The binder, an antibody Fv, covered a patch of strands and adjoining loops on a DUF427 domain-containing protein from Arthrobacter. The structures and outcomes described here all come from computational prediction of the interface, not from measurement.

Target: MPKAVWNNQVIAESATTVLVEGNHYFPKDSVKEEFFRPSPTQTTCPWKGQAHYVTLEADGKQSVDAGWFYPQPKDAAQNIKDHYAFWRDVVVTD

Starting Fv: VH: EVQLVESGGVVVQPGGSLRLSCAASGFTISDAYISWVRQAPGKGLEWVSLIYAVVDFIYYADSVKGRFTISRDNSKNSLYLQMSSLRAEDTALYYCASLPPEFNLPPSYGFHVWGKGTTVTVSS VL: DIQMTQSPSSLSASVGDRVTITCQASQVIYINLNWYQQKPGKAPKLLIYDKSNLHTGVPSRFSGSGSGTDFTFTISSLQPEDIATYYCQQTYGSEWTFGPGTKVDIK

The patch included a strand bearing Gln42, Thr43 and Thr44, the following loop from Cys45 to Lys48, the stretch from Glu21 to Asn23, and the aromatics Tyr53, Trp68 and Trp87. Binder residues are marked VH or VL and numbered sequentially along each chain; unmarked residues are the target's. Each design was compared with the baseline, the best so far, beginning with the starting Fv, whose placement on the target was uncertain.

## Design 1

VH Y33V (CDR-H1) with VH Y52N (CDR-H2) was predicted to weaken binding. Both edits replaced an aromatic ring with a smaller side chain. Neither this design nor the baseline docked reliably, so contacts could not explain the decline.

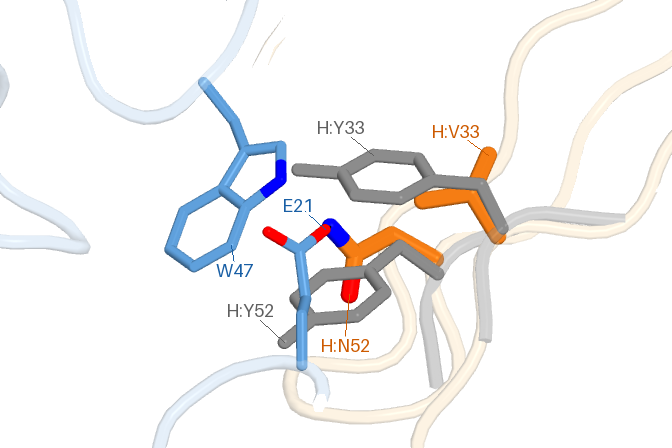
VH Y33V and Y52N near Glu21 and Trp47, with the old binder laid onto the new pose (old side chains gray, new orange, target blue). In every panel, a dashed line is a polar contact in that particular model; the discussion ignores those that don't recur across predictions.

## Design 2

VH N104I, in CDR-H3, was predicted to be tolerated. In the model, the isoleucine lay against Glu21 and its backbone hydrogen-bonded to Asn23. These contacts brought no clear advantage, and the edit was not kept.

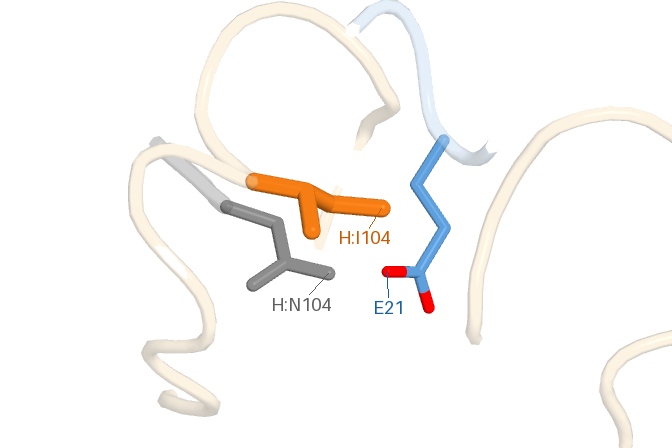
VH N104I beside Glu21.

## Design 3

Combining VH Y52H with VH Y109N (CDR-H3) gave a poorer predicted binder. Tyrosines again gave way to smaller, more polar residues, but without a dependable pose the cause remained unknown.

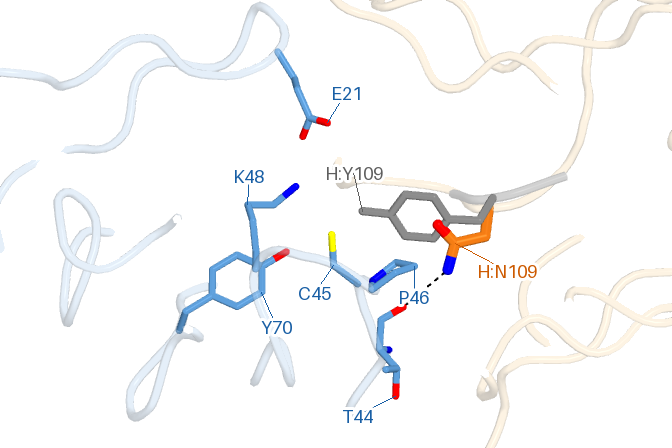
VH Y109N with Glu21, Thr44, Cys45, Pro46 and Lys48.

## Design 4

With VL Y92G, in CDR-L3, predicted binding was improved, and this design became the baseline. The Fv now adopted a defined pose in which the glycine only grazed Thr44. Since glycine offered so little contact, the benefit may have come from removing a ring that obstructed the approach to this strand.

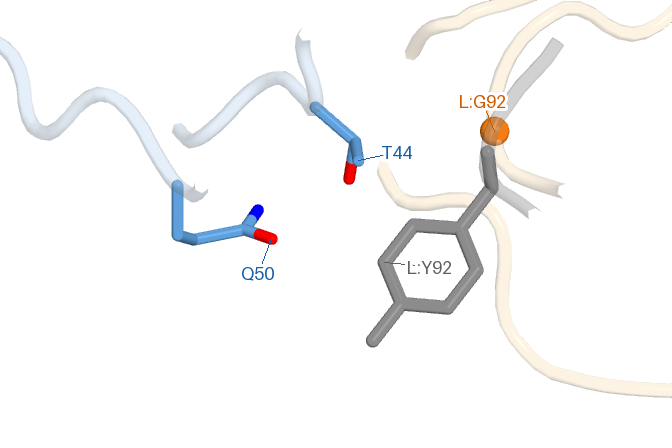
VL Y92G near Thr44 and Gln50.

## Design 5

VH Y52F left predicted binding essentially unchanged. The tyrosine had rested against Glu21 and Trp47, whereas phenylalanine met Pro46 and Trp47. Nearby, VH Phe57 moved from Pro46 to Trp47 and Ala76, VH Tyr59 reached Pro46, and VH Tyr33 lost its hydrogen bond to Trp47. These exchanges apparently balanced out, and tyrosine was retained.

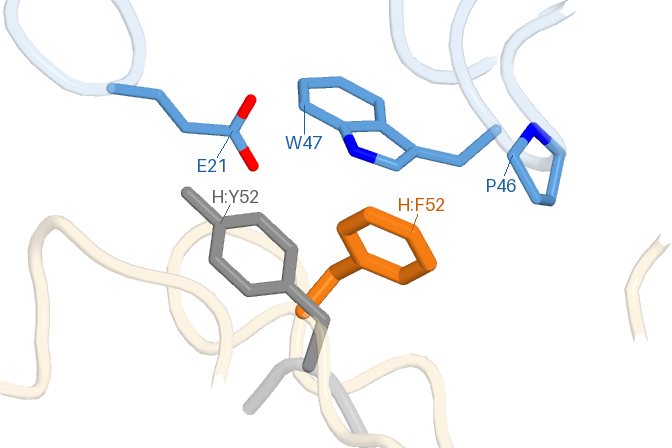
VH Y52F with Glu21, Pro46 and Trp47.

## Design 6

VH P106I (CDR-H3), together with VL I31N and N32R (CDR-L1), was predicted to be severely damaging. In the baseline, VH Pro106 sat against Trp68 and Trp87, VL Ile31 against Thr41 and Thr43, and VL Asn32 against Thr43 and Thr44, hydrogen-bonding to the Thr44 backbone. No reliable pose survived. Separate anchoring sites had changed at once, so no single edit could be blamed.

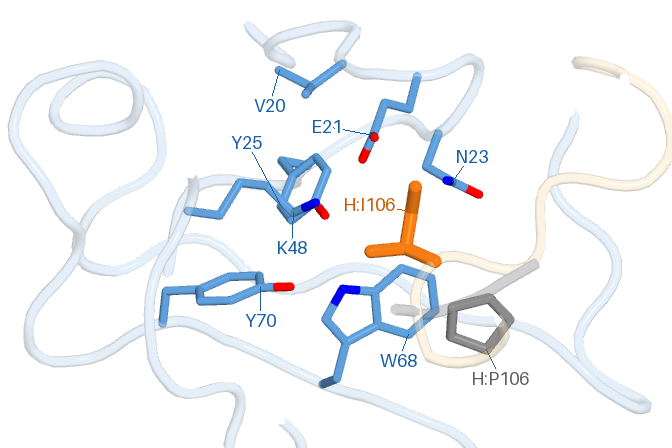
VH P106I with Glu21, Asn23, Trp68 and neighboring target residues.

## Design 7

Predicted binding was reduced by VH L105T (CDR-H3), VL N32K and VL N53F (CDR-L2). VH Thr105 lost the leucine's contact with Trp87, while VL Lys32 kept Thr43 but gave up Thr44 and its backbone hydrogen bond. VL Phe53 traded a hydrogen bond to Arg88 for packing against Trp87 and Arg88. VL Tyr30 also left Gln50, and VL Ile31 left Thr41. The new packing, including VH Phe57 on Trp47, seemingly did not compensate.

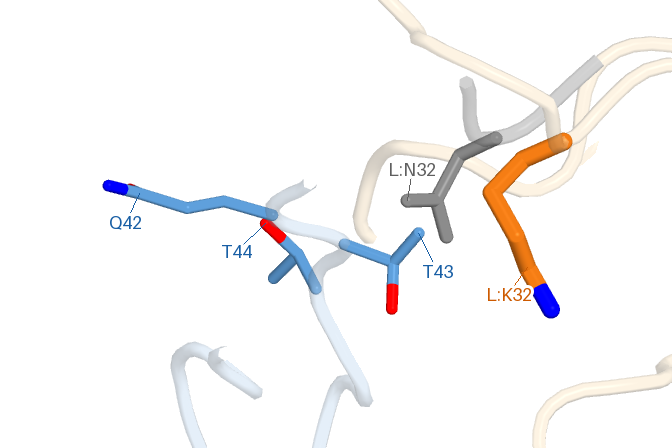
VL N32K beside Gln42, Thr43 and Thr44.

## Design 8

VH Y33F with VL G92Y and S94A (CDR-L3) produced a much poorer predicted binder, which no longer docked convincingly. VH Tyr33 had packed against Trp47 and hydrogen-bonded to it and to Glu21; phenylalanine lacks the hydroxyl for such bonds. VL Ser94 had made no consistent contact. Restoring VL Tyr92 reversed the gain of design 4, so the loss could not be assigned to the hydroxyl alone.

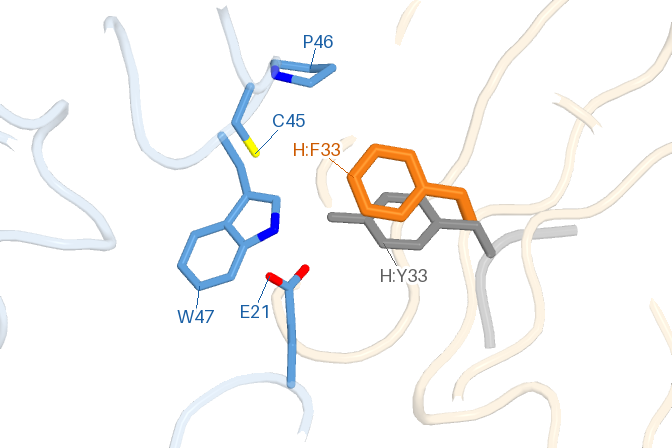
VH Y33F with Glu21, Cys45, Pro46 and Trp47.

## Design 9

VL N32D was predicted to strengthen binding and was carried forward. Aspartate preserved the asparagine's packing on Thr43 and Thr44 and its bond to the Thr44 backbone, and added a hydrogen bond to the Thr44 side chain. A carboxylate is a good acceptor for a threonine hydroxyl, which plausibly outweighed the loss of a hydrogen bond between VH Tyr109 and Lys48.

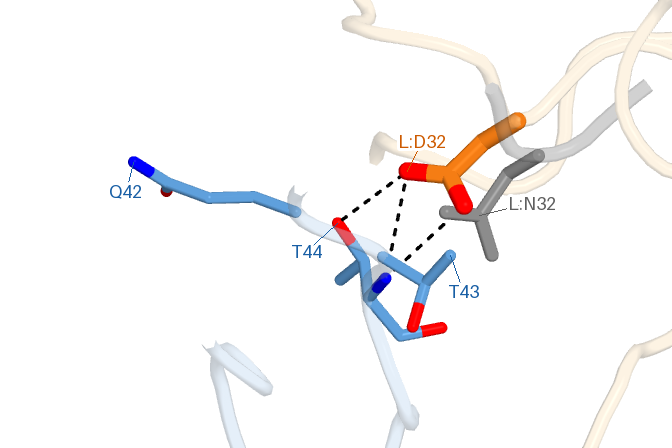
VL N32D beside Gln42, Thr43 and Thr44.

## Design 10

The pair VH V55M (CDR-H2) and VL Y30S (CDR-L1) was predicted to be damaging. Methionine touched Trp47 as valine had. Serine replaced the tyrosine's packing on Gln42 with a hydrogen bond to that residue's backbone. Lost aromatic surface was a likely cost, although the methionine may also have contributed.

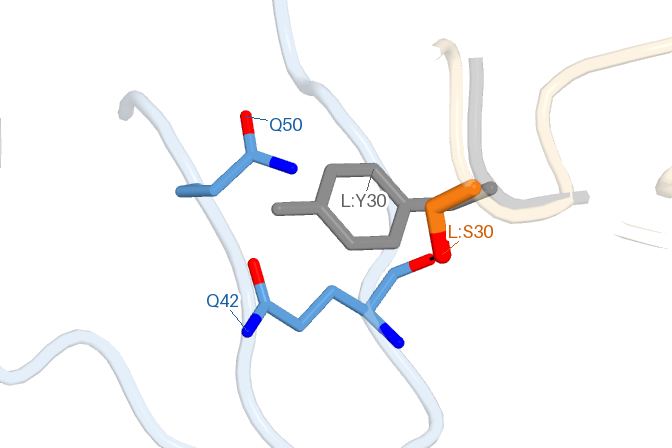
VL Y30S near Gln42 and Gln50.

## Design 11

VH L50F and Y52W (CDR-H2) with VH P107S (CDR-H3) sharply reduced predicted binding. Beforehand, VH Leu50 brushed Pro46, VH Tyr52 packed on Glu21 and Trp47 and now also hydrogen-bonded to Glu21, and VH Pro107 met Trp68. Afterward the pose was uncertain. The larger rings may have crowded the Pro46–Trp47 loop, or serine may have loosened CDR-H3.

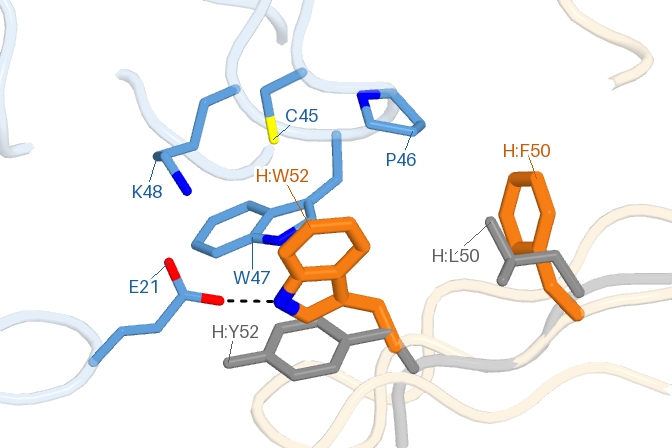
VH Y52W and L50F near Glu21, Pro46, Trp47 and their neighbors.

## Design 12

VH P107L and Y109Q with VL I31V were predicted to weaken binding greatly. VH Leu107 contacted Tyr53 and Trp87 instead of Trp68. VH Gln109 exchanged the tyrosine's packing on Cys45 and Pro46 for a hydrogen bond to the Thr44 backbone. The shorter VL Val31 only skimmed Gln42 and Thr43, where isoleucine had packed on Thr43. Together, the changes suggested a loss of close nonpolar fit.

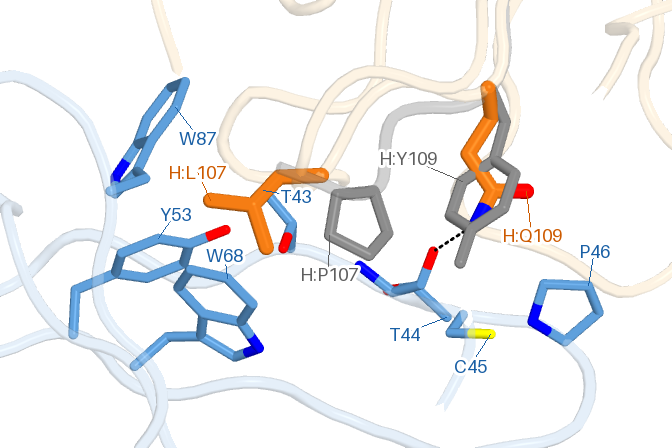
VH P107L and Y109Q with Thr44, Cys45, Pro46, Tyr53, Trp68 and Trp87.

## Design 13

VH F103K and L105Q, both in CDR-H3, were predicted to be advantageous and entered the baseline. Lysine reached Gly22, where phenylalanine had made no lasting contact. Leucine had only grazed Asn23 and Trp87, whereas glutamine packed on Trp87 and bonded through its backbone to Asn23. VH Pro107 lost Trp68. The loop may have seated better overall, but the edits were not tested separately.

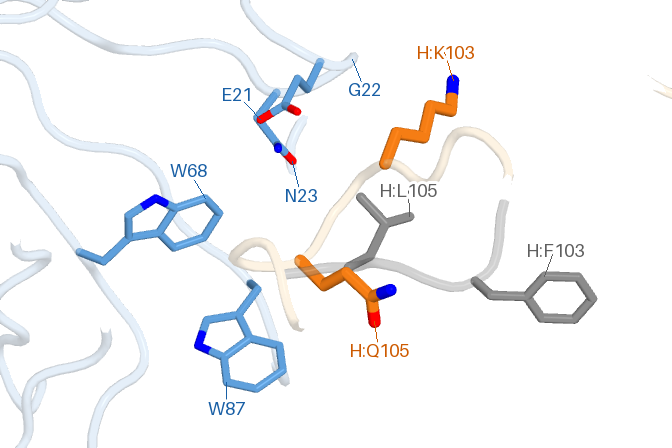
VH L105Q and F103K near Gly22, Asn23 and Trp87.

## Design 14

VH Y52V yielded a poorer predicted binder. Valine still touched Trp47 but lost both the packing and the hydrogen bond with Glu21. Given that phenylalanine had been tolerated, albeit in an earlier baseline, a ring of about tyrosine's size probably mattered more than the hydroxyl.

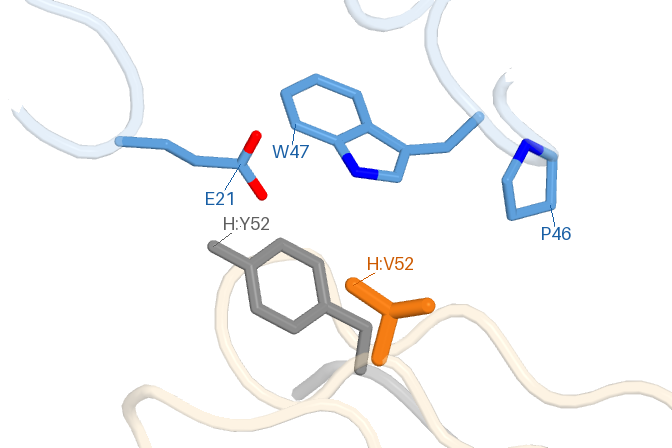
VH Y52V with Glu21, Pro46 and Trp47.

## Design 15

Predicted binding hardly changed with VH P101V, in CDR-H3. Valine packed against Glu21, which proline had not consistently reached. The added contact gave no evident benefit, and the baseline stood.

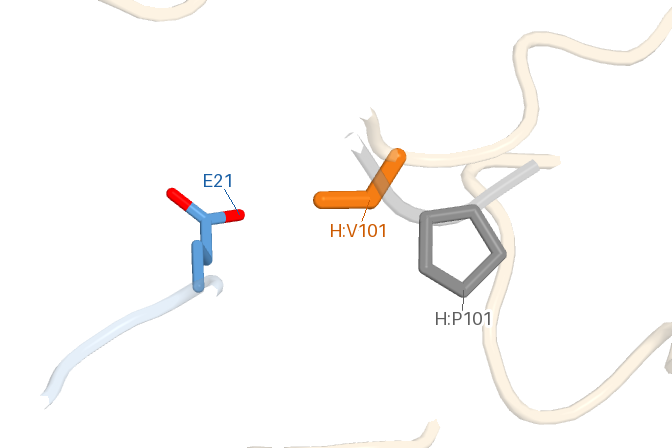
VH P101V beside Glu21.

## Design 16

VH P101V combined with VH Y109F and VL D50E (CDR-L2) gave a better predicted binder, and all three were kept. VH Val101 again met Glu21. VH Phe109 maintained the packing on Cys45 and Pro46, suggesting that the ring sufficed there. The longer VL Glu50 just reached Thr43, where aspartate had no stable contact. As VH P101V alone was neutral, the gain probably required at least one of the other edits.

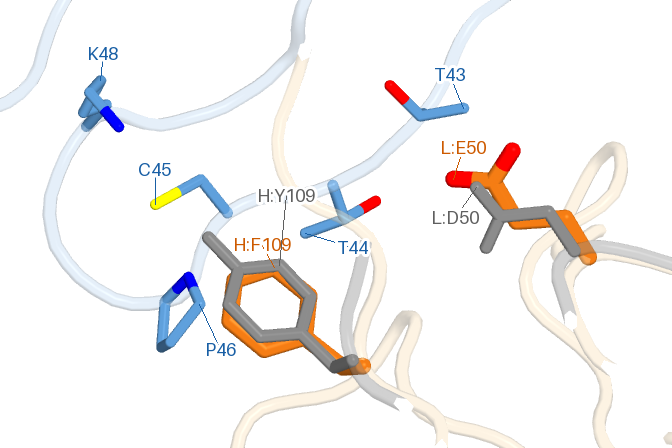
VH Y109F and VL D50E near Thr43, Cys45, Pro46 and Lys48.

## Design 17

VH S30L (CDR-H1) with VH E102R and N104G (CDR-H3) was predicted to be tolerated but was not adopted. VH position 30 still made no regular contact, and VH position 102 only brushed Glu21 despite the charge reversal. VH Gly104 preserved the asparagine's backbone hydrogen bond to Asn23, an interaction that needs no side chain.

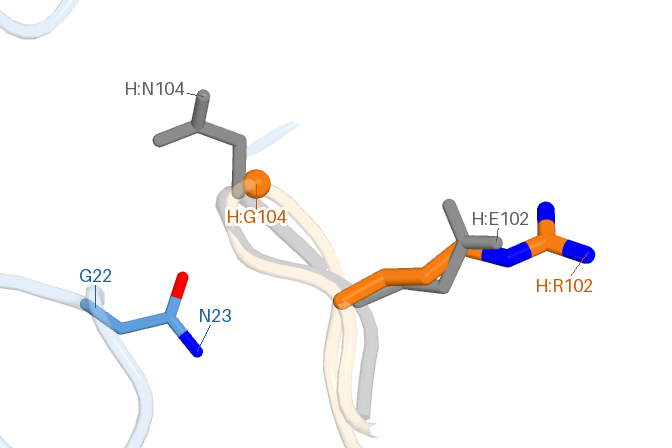
VH N104G and E102R near Gly22 and Asn23.

## Design 18

VH L99S and N104G (CDR-H3) with VL K51A (CDR-L2) were predicted to strengthen binding and were retained. VH Gly104 again held the backbone bond to Asn23, and the other two positions had no persistent target contact before or after. The contacts did not explain the gain; an indirect effect on loop shape was possible.

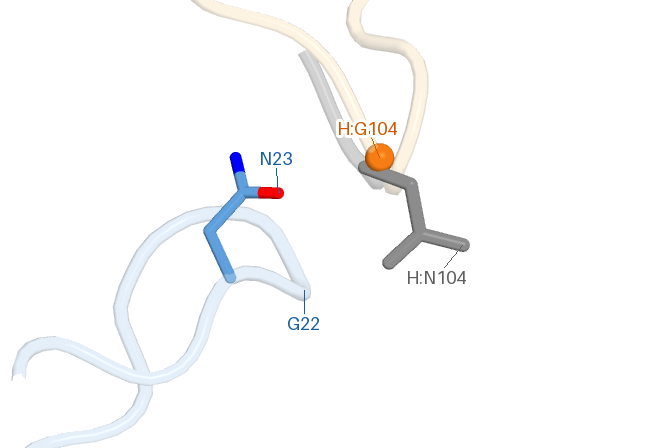
VH N104G near Gly22 and Asn23.

## What the predictions favored

Design 18 was the best overall, a far better predicted binder than the starting Fv, with a confidently modelled interface. It carried VH L99S, P101V, F103K, N104G, L105Q and Y109F, and VL N32D, D50E, K51A and Y92G.

Final Fv: VH: EVQLVESGGVVVQPGGSLRLSCAASGFTISDAYISWVRQAPGKGLEWVSLIYAVVDFIYYADSVKGRFTISRDNSKNSLYLQMSSLRAEDTALYYCASSPVEKGQPPSFGFHVWGKGTTVTVSS VL: DIQMTQSPSSLSASVGDRVTITCQASQVIYIDLNWYQQKPGKAPKLLIYEASNLHTGVPSRFSGSGSGTDFTFTISSLQPEDIATYYCQQTGGSEWTFGPGTKVDIK

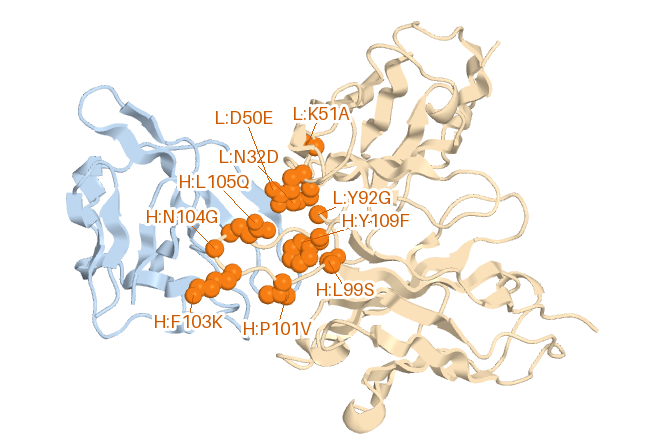
The final complex, with the target pale blue, the binder pale orange and side chains that differ from the start as orange spheres.

Around Cys45, Pro46 and Trp47, the predictions favored nonpolar and aromatic packing, supplied by VH Tyr33, Leu50, Tyr52, Val55, Phe57 and Phe109 and by VL Trp96. Both tyrosines also hydrogen-bonded to Glu21. CDR-H3 bonded to Asn23 through its backbone at VH positions 104 and 105, the former accepting varied side chains, while VH Pro106 fitted against Tyr53, Trp68 and Trp87. Along the strand from Gln42 to Thr44, the models preferred a short hydrogen-bond acceptor, aspartate, at VL position 32 and glycine at VL position 92, with VL Tyr30 and Ile31 providing packing.

The clearest choices to avoid were valine at VH position 52 and tyrosine at VL position 92. Combined edits also argued, less directly, against long basic residues at VL position 32, replacing VH Pro106 or Pro107, and trading the rings at VH position 109 or VL position 30 for smaller polar side chains.